User: The target is methylated-DNA--protein-cysteine methyltransferase: MQDQTYYTYLQSPIGWIEIESSSVGITSLRFTESEPQREKIENKITLQCKTELEEYFRKERKQFSVSLAPEGSEFQQKVWKALNEIPYGTTTSYGKIAEILGDPHAVRAVGKANGSNPIAIIVPCHRVIGASGNLTGYAWGLDKKQWLLKLEQAAFQTTLF

The starting nanobody, numbered sequentially along its chain, is: DVQLVESGGGLVHPGGSLRLSCAASGRTFSIYRMGWFRQAPGKDREFVAAIGMIIGRTYYADSVQGRFTISRDNDKNSVYLQMNSLKPEDTAVYYCAAESLLSKTTGPNGFDYWGRGTQVTVSS

Modelled complex:
Amino acid sequence: MQDQTYYTYLQSPIGWIEIESSSVGITSLRFTESEPQREKIENKITLQCKTELEEYFRKERKQFSVSLAPEGSEFQQKVWKALNEIPYGTTTSYGKIAEILGDPHAVRAVGKANGSNPIAIIVPCHRVIGASGNLTGYAWGLDKKQWLLKLEQAAFQTTLF
Amino acid sequence: DVQLVESGGGLVHPGGSLRLSCAASGRTFSIYRMGWFRQAPGKDREFVAAIGMIIGRTYYADSVQGRFTISRDNDKNSVYLQMNSLKPEDTAVYYCAAESLLSKTTGPNGFDYWGRGTQVTVSS
């Protein structure tokens, strides 16, 4: 039996955000180019998520409490769980995550899993940067990654060329 | 395959302190986070605090922020909840809980292992 899919959206300082959940957790949080036209079907989880995001953008929230249920492989799940432990306003490297997960040679695979994160912001893939402090990449563009890091007052190196 | 045993509950006056302990046994290497939930009579179970086993990030409910401190001792497979400035509203059964590294749900709904609970009563 398939779970009901719930859906909402909100406007943020850096664009429209679409939010999906199952009955047990947020499954997707992504930026979109324009105001979504899809009809809202909200539950307690999507409403909590929207509230927490609004507080985050106002710098009133540094820790999310909403449940998450992203779909992915065992390896992706482990990477995303490690990302969730990166504190607000801090950064780490892809290599460090690979080392902590017990495979220091898996740096490229960690980067790929980081980039496939379906839940922006709350699973903080924006907090993972290059070993030298460079931003490297972000699924929704480096301008949004930089903006989020600046909001959190996290240290990073602006890539000049 | 993970067993959790709480201790340290009891009766205390408002403003007092208690320290809860939770010892994990079994397949403890698979634990992602350990933490505490509480349930007062007639109310839903609510999250209190958790600590991650990968990096050690701590998480707190707004209602306990600044008064409660969670910590861990990995050598003993244990977590501790130091509860200071206790209020009558903190009266509840406190459950130790653990979230599996393999769980597909993260957050309050992702905790799969539960202790039997320990009573904390804050009363004059």

Advisor: All structures and outcomes here are computed by a structural model, so they are plausible but unmeasured.

User: In the binder, Tyr32 in CDR1 touches target Lys81 and Glu85, Ile54 in CDR2 rests on target Ala82 and Glu85, and Gly107 in CDR3 grazes target Ser67. Does Y32W/I54S/G107M change its hold?

Advisor: Yes, the predicted hold is far weaker, with no reliable pose. Serine may remove useful hydrophobic contact, but the three edits cannot be separated. The starting sequence remains the working design.

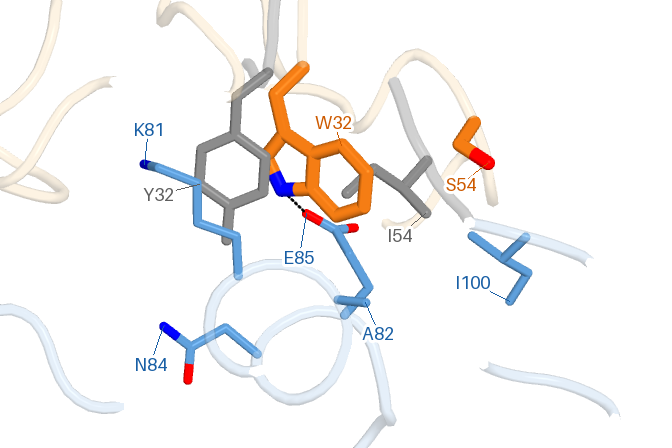
Y32W and I54S near target Lys81, Ala82 and Glu85, with old side chains gray, new ones orange and target residues blue. In every panel, a dashed line is a polar contact in that particular model; the text goes by what most predictions agree on, which may be fewer bonds.

User: Binder Met53 in CDR2 just brushes target Glu85. Would M53W be an upgrade?

Advisor: No, it is a predicted downgrade and is dropped. The tryptophan lies against target Lys81, while binder Tyr32 loses its contacts with Lys81 and Glu85. The large ring probably displaces a useful neighbor.

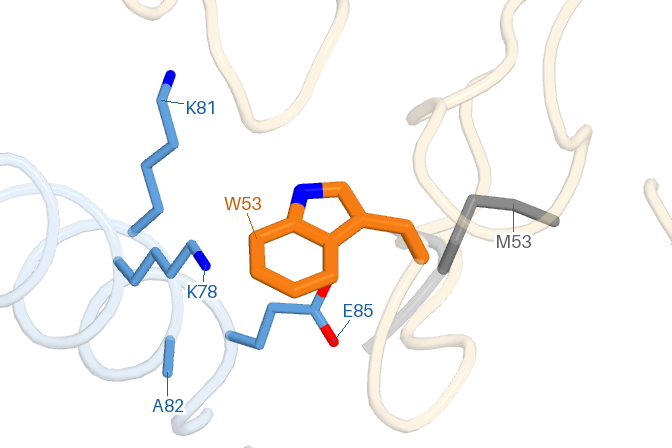
M53W beside target Lys78, Lys81, Ala82 and Glu85.

User: Binder Ile54 sits against target Ala82 and Glu85. Could I54L boost affinity?

Advisor: Yes, it is expected to, and this mutant becomes the working design. Leucine touches the same residues and keeps the backbone hydrogen bond to Glu85, so the contacts don't explain the gain. Its different branching may fit better.

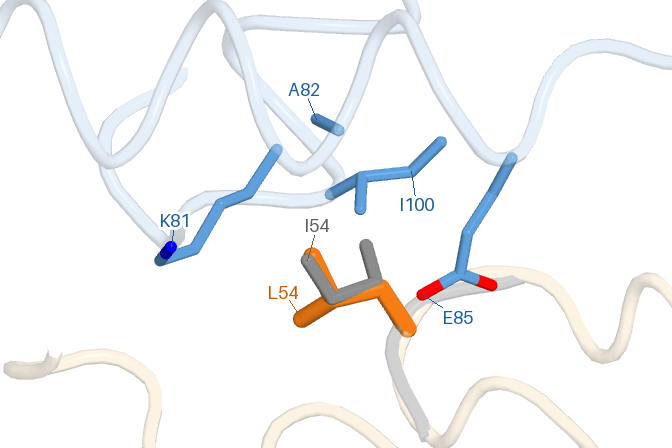
I54L near target Lys81, Ala82, Glu85 and Ile100.

User: Binder Ile55 touches target Glu85 and Ile100, and its backbone bonds to Glu85. How does I55G affect the favorability of binding?

Advisor: It falls steeply in the prediction, with no dependable pose, so Ile55 stays. Glycine probably sacrifices hydrophobic contact and loosens the loop.

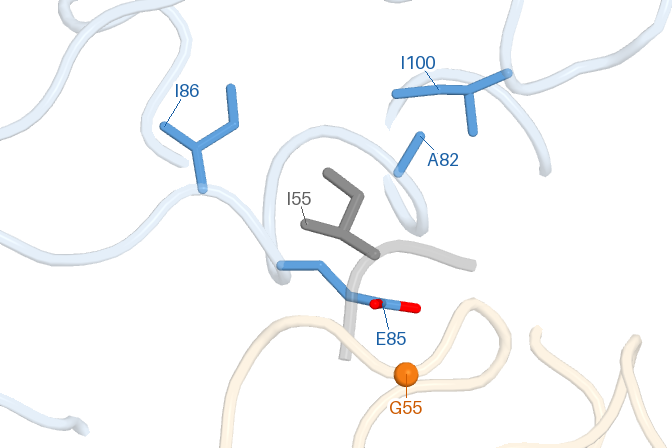
I55G, laid onto the working design's pose, near target Glu85, Ile86 and Ile100.

User: Binder Thr58 in CDR2 only skims target Gln63. Does T58S alter the grip?

Advisor: Not really; the modelled grip is about the same, and Thr58 stays. Serine skims Gln63 too, suggesting that the lost methyl group contributes little.

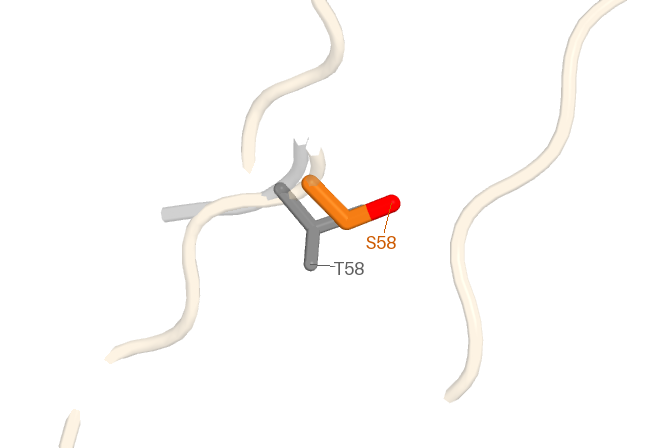
T58S, with no target residue close enough to be drawn.

User: The backbone of binder Gly56 hydrogen-bonds to target Glu85. Would G56S be an upgrade?

Advisor: No, it is a large predicted downgrade and is discarded. Serine makes no lasting target contact. Binder Ile55 loses target Ile100, and binder Arg57 loses its bond to target Lys62 and its packing on Glu85. The loop may need a backbone shape that glycine adopts most easily.

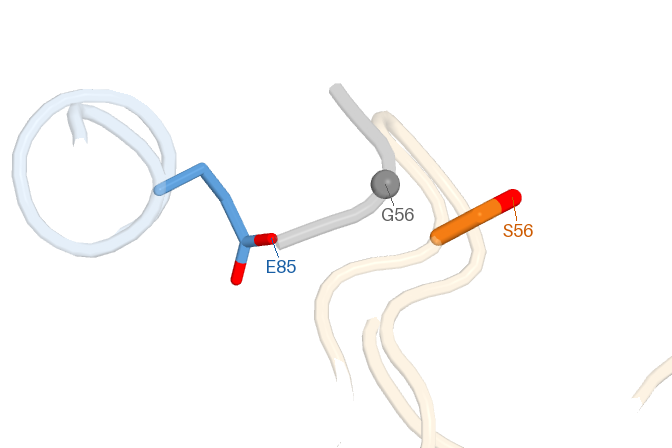
G56S beside target Glu85.

User: Binder Thr106 in CDR3 hydrogen-bonds to target Lys81 and pairs backbone to backbone with target Leu68. Could T106M strengthen binding?

Advisor: Yes, stronger binding is predicted, and the working design takes this edit. Methionine keeps the backbone pairing and settles against target Leu68, Pro70, Lys81 and Asn84. Its long, flexible side chain probably buries more nonpolar surface, outweighing the loss of the Lys81 bond and of contacts from binder Pro108 and Asn109.

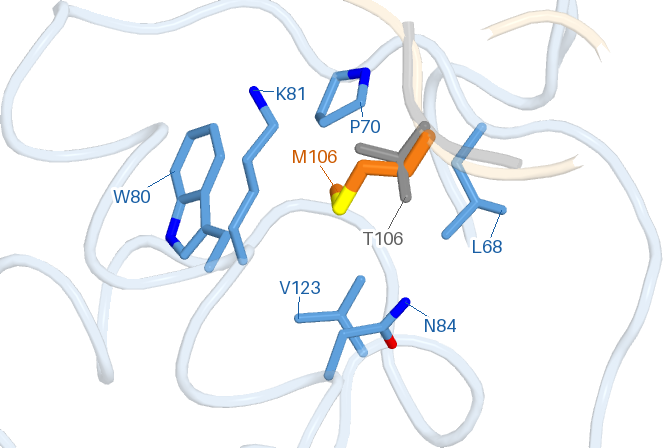
T106M among target Leu68, Pro70, Trp80, Lys81 and Asn84.

User: Binder Tyr32 touches target Lys81 and Glu85, binder Ile55 touches target Glu85 and Ile100, and binder Lys104 in CDR3 grazes target Leu68, Ala69, Pro70 and Gln77. How does Y32W/I55L/K104G affect favorability?

Advisor: Computed favorability goes up, and all three edits join the working design. Trp32 hydrogen-bonds to target Glu85 and reaches Asn84, Leu55 adds target Ile86, and Gly104 stays peripheral. Binder Leu54 now meets target Ile100 and Leu101, and binder Arg33 bonds to Asn84. Fuller packing may be the reason, though no single edit can be credited. Trp32 is evidently tolerated here, despite its presence in the first mutant.

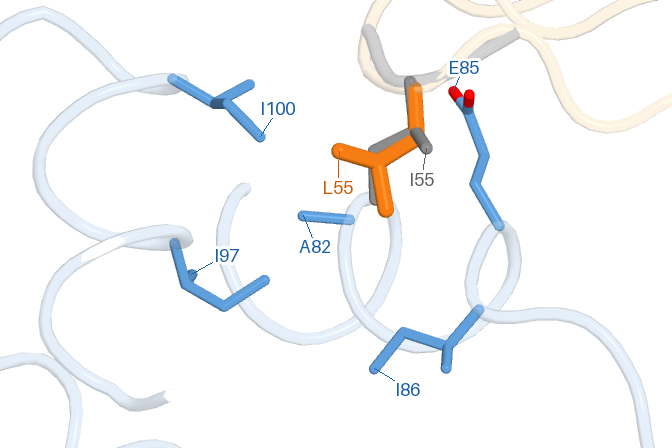
I55L near target Ala82, Glu85, Ile86, Ile97 and Ile100.

User: In the working design, binder Asn109 in CDR3 hydrogen-bonds to the target's Val24 backbone and Ser67. Does N109F change the hold?

Advisor: Yes, the modelled hold is much weaker, so Asn109 stays. Phenylalanine finds no stable contact, and binder Arg33, Met53 and Arg57 each lose a hydrogen bond. The ring cannot replace the amide's bonding and may shift the whole binder.

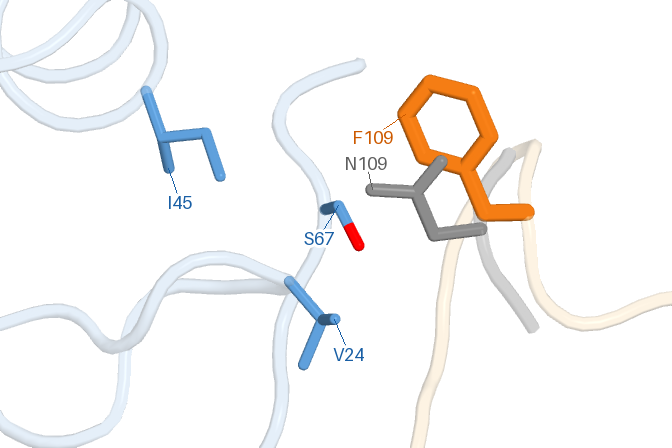
N109F near target Val24, Ile45 and Ser67.

User: Binder Arg57 in CDR2 bonds to the backbones of target Lys62 and Asn84 and lies against Glu85 and Pro87, close to the target's like-charged Arg127. Would R57Y be an upgrade?

Advisor: No, a severe downgrade is predicted, and Arg57 stays. Tyrosine keeps the packing and bonds to target Gln63, but loses both backbone bonds. Arginine's ability to bridge separate carbonyls seems to outweigh any repulsion.

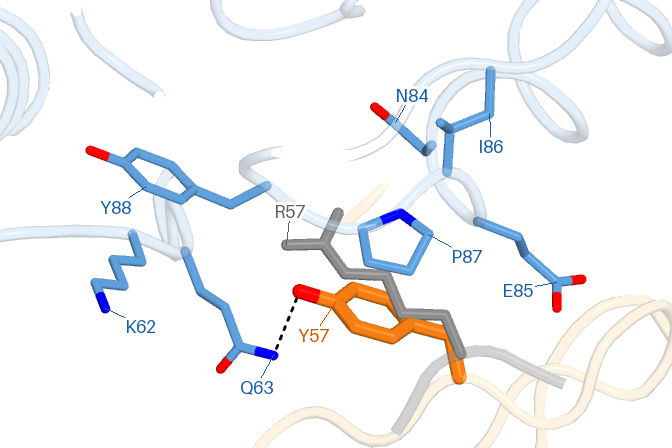
R57Y near target Lys62, Gln63, Asn84, Glu85 and Pro87.

User: Binder Arg57 bridges target Lys62 and Asn84, binder Tyr59 rests on target Gln63 and bonds to Asn84, and binder Gly104 skims the area around target Pro70. Could R57K/Y59H/G104R boost affinity?

Advisor: No, expected affinity drops sharply, and none is kept. Lys57 retains the Asn84 bond but not Lys62, His59 touches only target Ser65, and Arg104 bonds to the target's Gly72 backbone. Binder Glu99 gains a salt bridge to target Lys81, which apparently cannot offset the losses. Each edit's share is unknown.

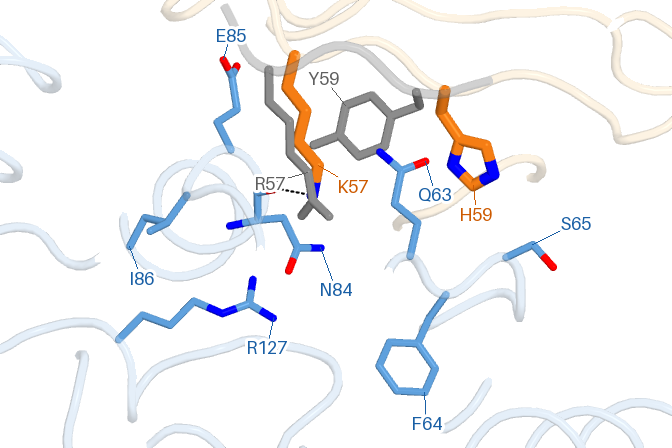
R57K and Y59H near target Gln63, Ser65, Asn84, Glu85 and Arg127.

User: Binder Gly52 in CDR2 brushes target Glu85, binder Leu54 contacts target Ala82, Glu85, Ile100 and Leu101, and binder Gly104 lies at the edge. How does G52D/L54F/G104N affect favorability?

Advisor: It plunges in the model, with no trustworthy pose, so the working design stands. Aspartate may repel Glu85, or phenylalanine may be too bulky, but neither is tested alone.

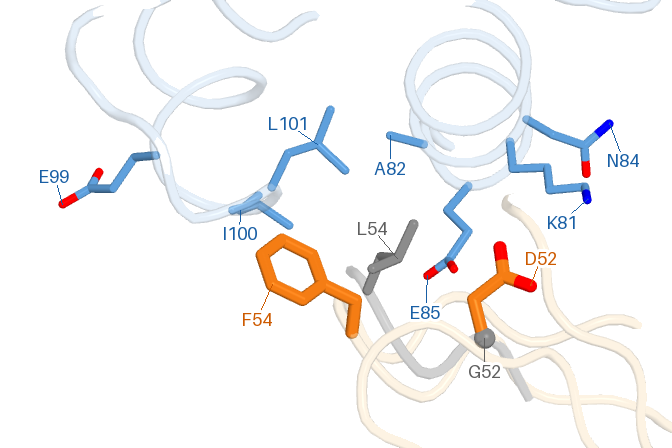
L54F and G52D, laid onto the working design's pose, near target Ala82, Glu85, Ile100 and Leu101.

User: Binder Gly104 lightly touches target Leu68, Ala69, Pro70, Gln77 and Lys81. Does G104T alter the grip?

Advisor: Not really; the predicted grip is about level, and Gly104 stays. Threonine leans on Gln77, while binder Ser100 loses a backbone bond to Lys81. The two may cancel.

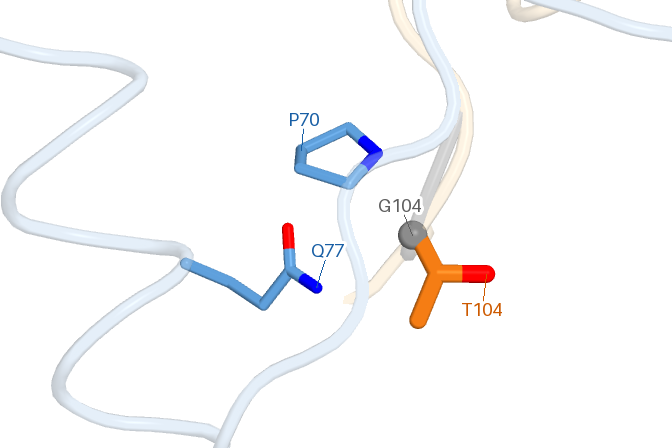
G104T beside target Pro70 and Gln77.

User: Binder Leu55 nestles against target Glu85, Ile86 and Ile100. Would L55K be an upgrade?

Advisor: No, it is a large predicted downgrade with no reliable pose, and Leu55 stays. Although Glu85 offers an opposite charge, the two isoleucines probably call for a nonpolar partner, as the glycine mutant also suggests.

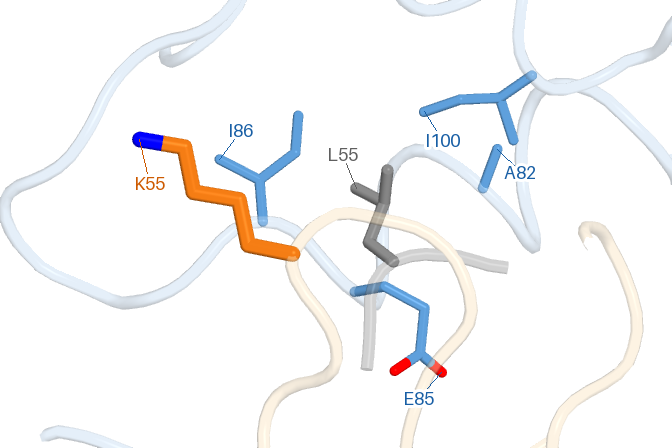
L55K near target Ala82, Glu85, Ile86 and Ile100.

User: The backbones of binder Gly56 and Ser103 bond to target Glu85 and Lys81 respectively, and binder Asn109 bonds to target Val24 and Ser67. Could G56D/S103Y/N109D strengthen binding?

Advisor: No, far weaker binding is predicted, with no dependable pose, and the mutant is dropped. Replacing Gly56 is a plausible cause, given the serine result, but the other edits may contribute.

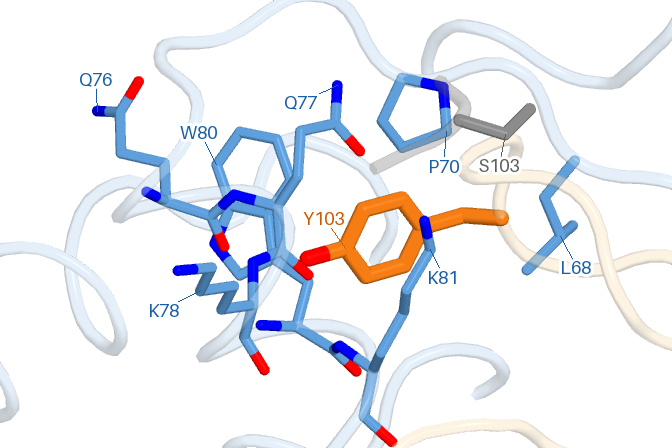
S103Y, laid onto the working design's pose, near target Gln77, Lys78, Trp80 and Lys81.

User: Which design is best overall?

Advisor: The one carrying Y32W/I54L/I55L/K104G/T106M, with a confidently modelled interface and far better predicted binding than the start: DVQLVESGGGLVHPGGSLRLSCAASGRTFSIWRMGWFRQAPGKDREFVAAIGMLLGRTYYADSVQGRFTISRDNDKNSVYLQMNSLKPEDTAVYYCAAESLLSGTMGPNGFDYWGRGTQVTVSS

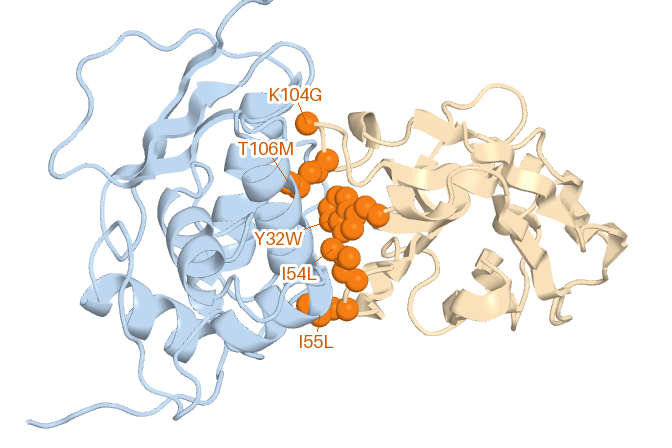
The final complex, with the target pale blue, the binder pale orange and side chains that differ from the start as orange spheres.

User: What does this target want from a binder?

Advisor: The predictions favor a binder centered on the target helix bearing Lys81, Asn84 and Glu85. Binder residues 53 to 56 hold Glu85 through their backbone, with glycine preferred at 56 and leucines at 54 and 55 covering the patch around target Ile100. Binder Trp32 and the CDR3 backbone engage Lys81, while a flexible hydrophobic methionine at 106 reaches target Leu68, Pro70 and Trp80. Binder Arg57, Tyr59 and Asn109 supply hydrogen bonds to the neighboring target loops.

Binder positions 58 and 104 tolerate the small polar replacements tried. The predictions argue against aromatic rings at 53, 57 or 109, glycine or lysine at 55, and adding a side chain at 56.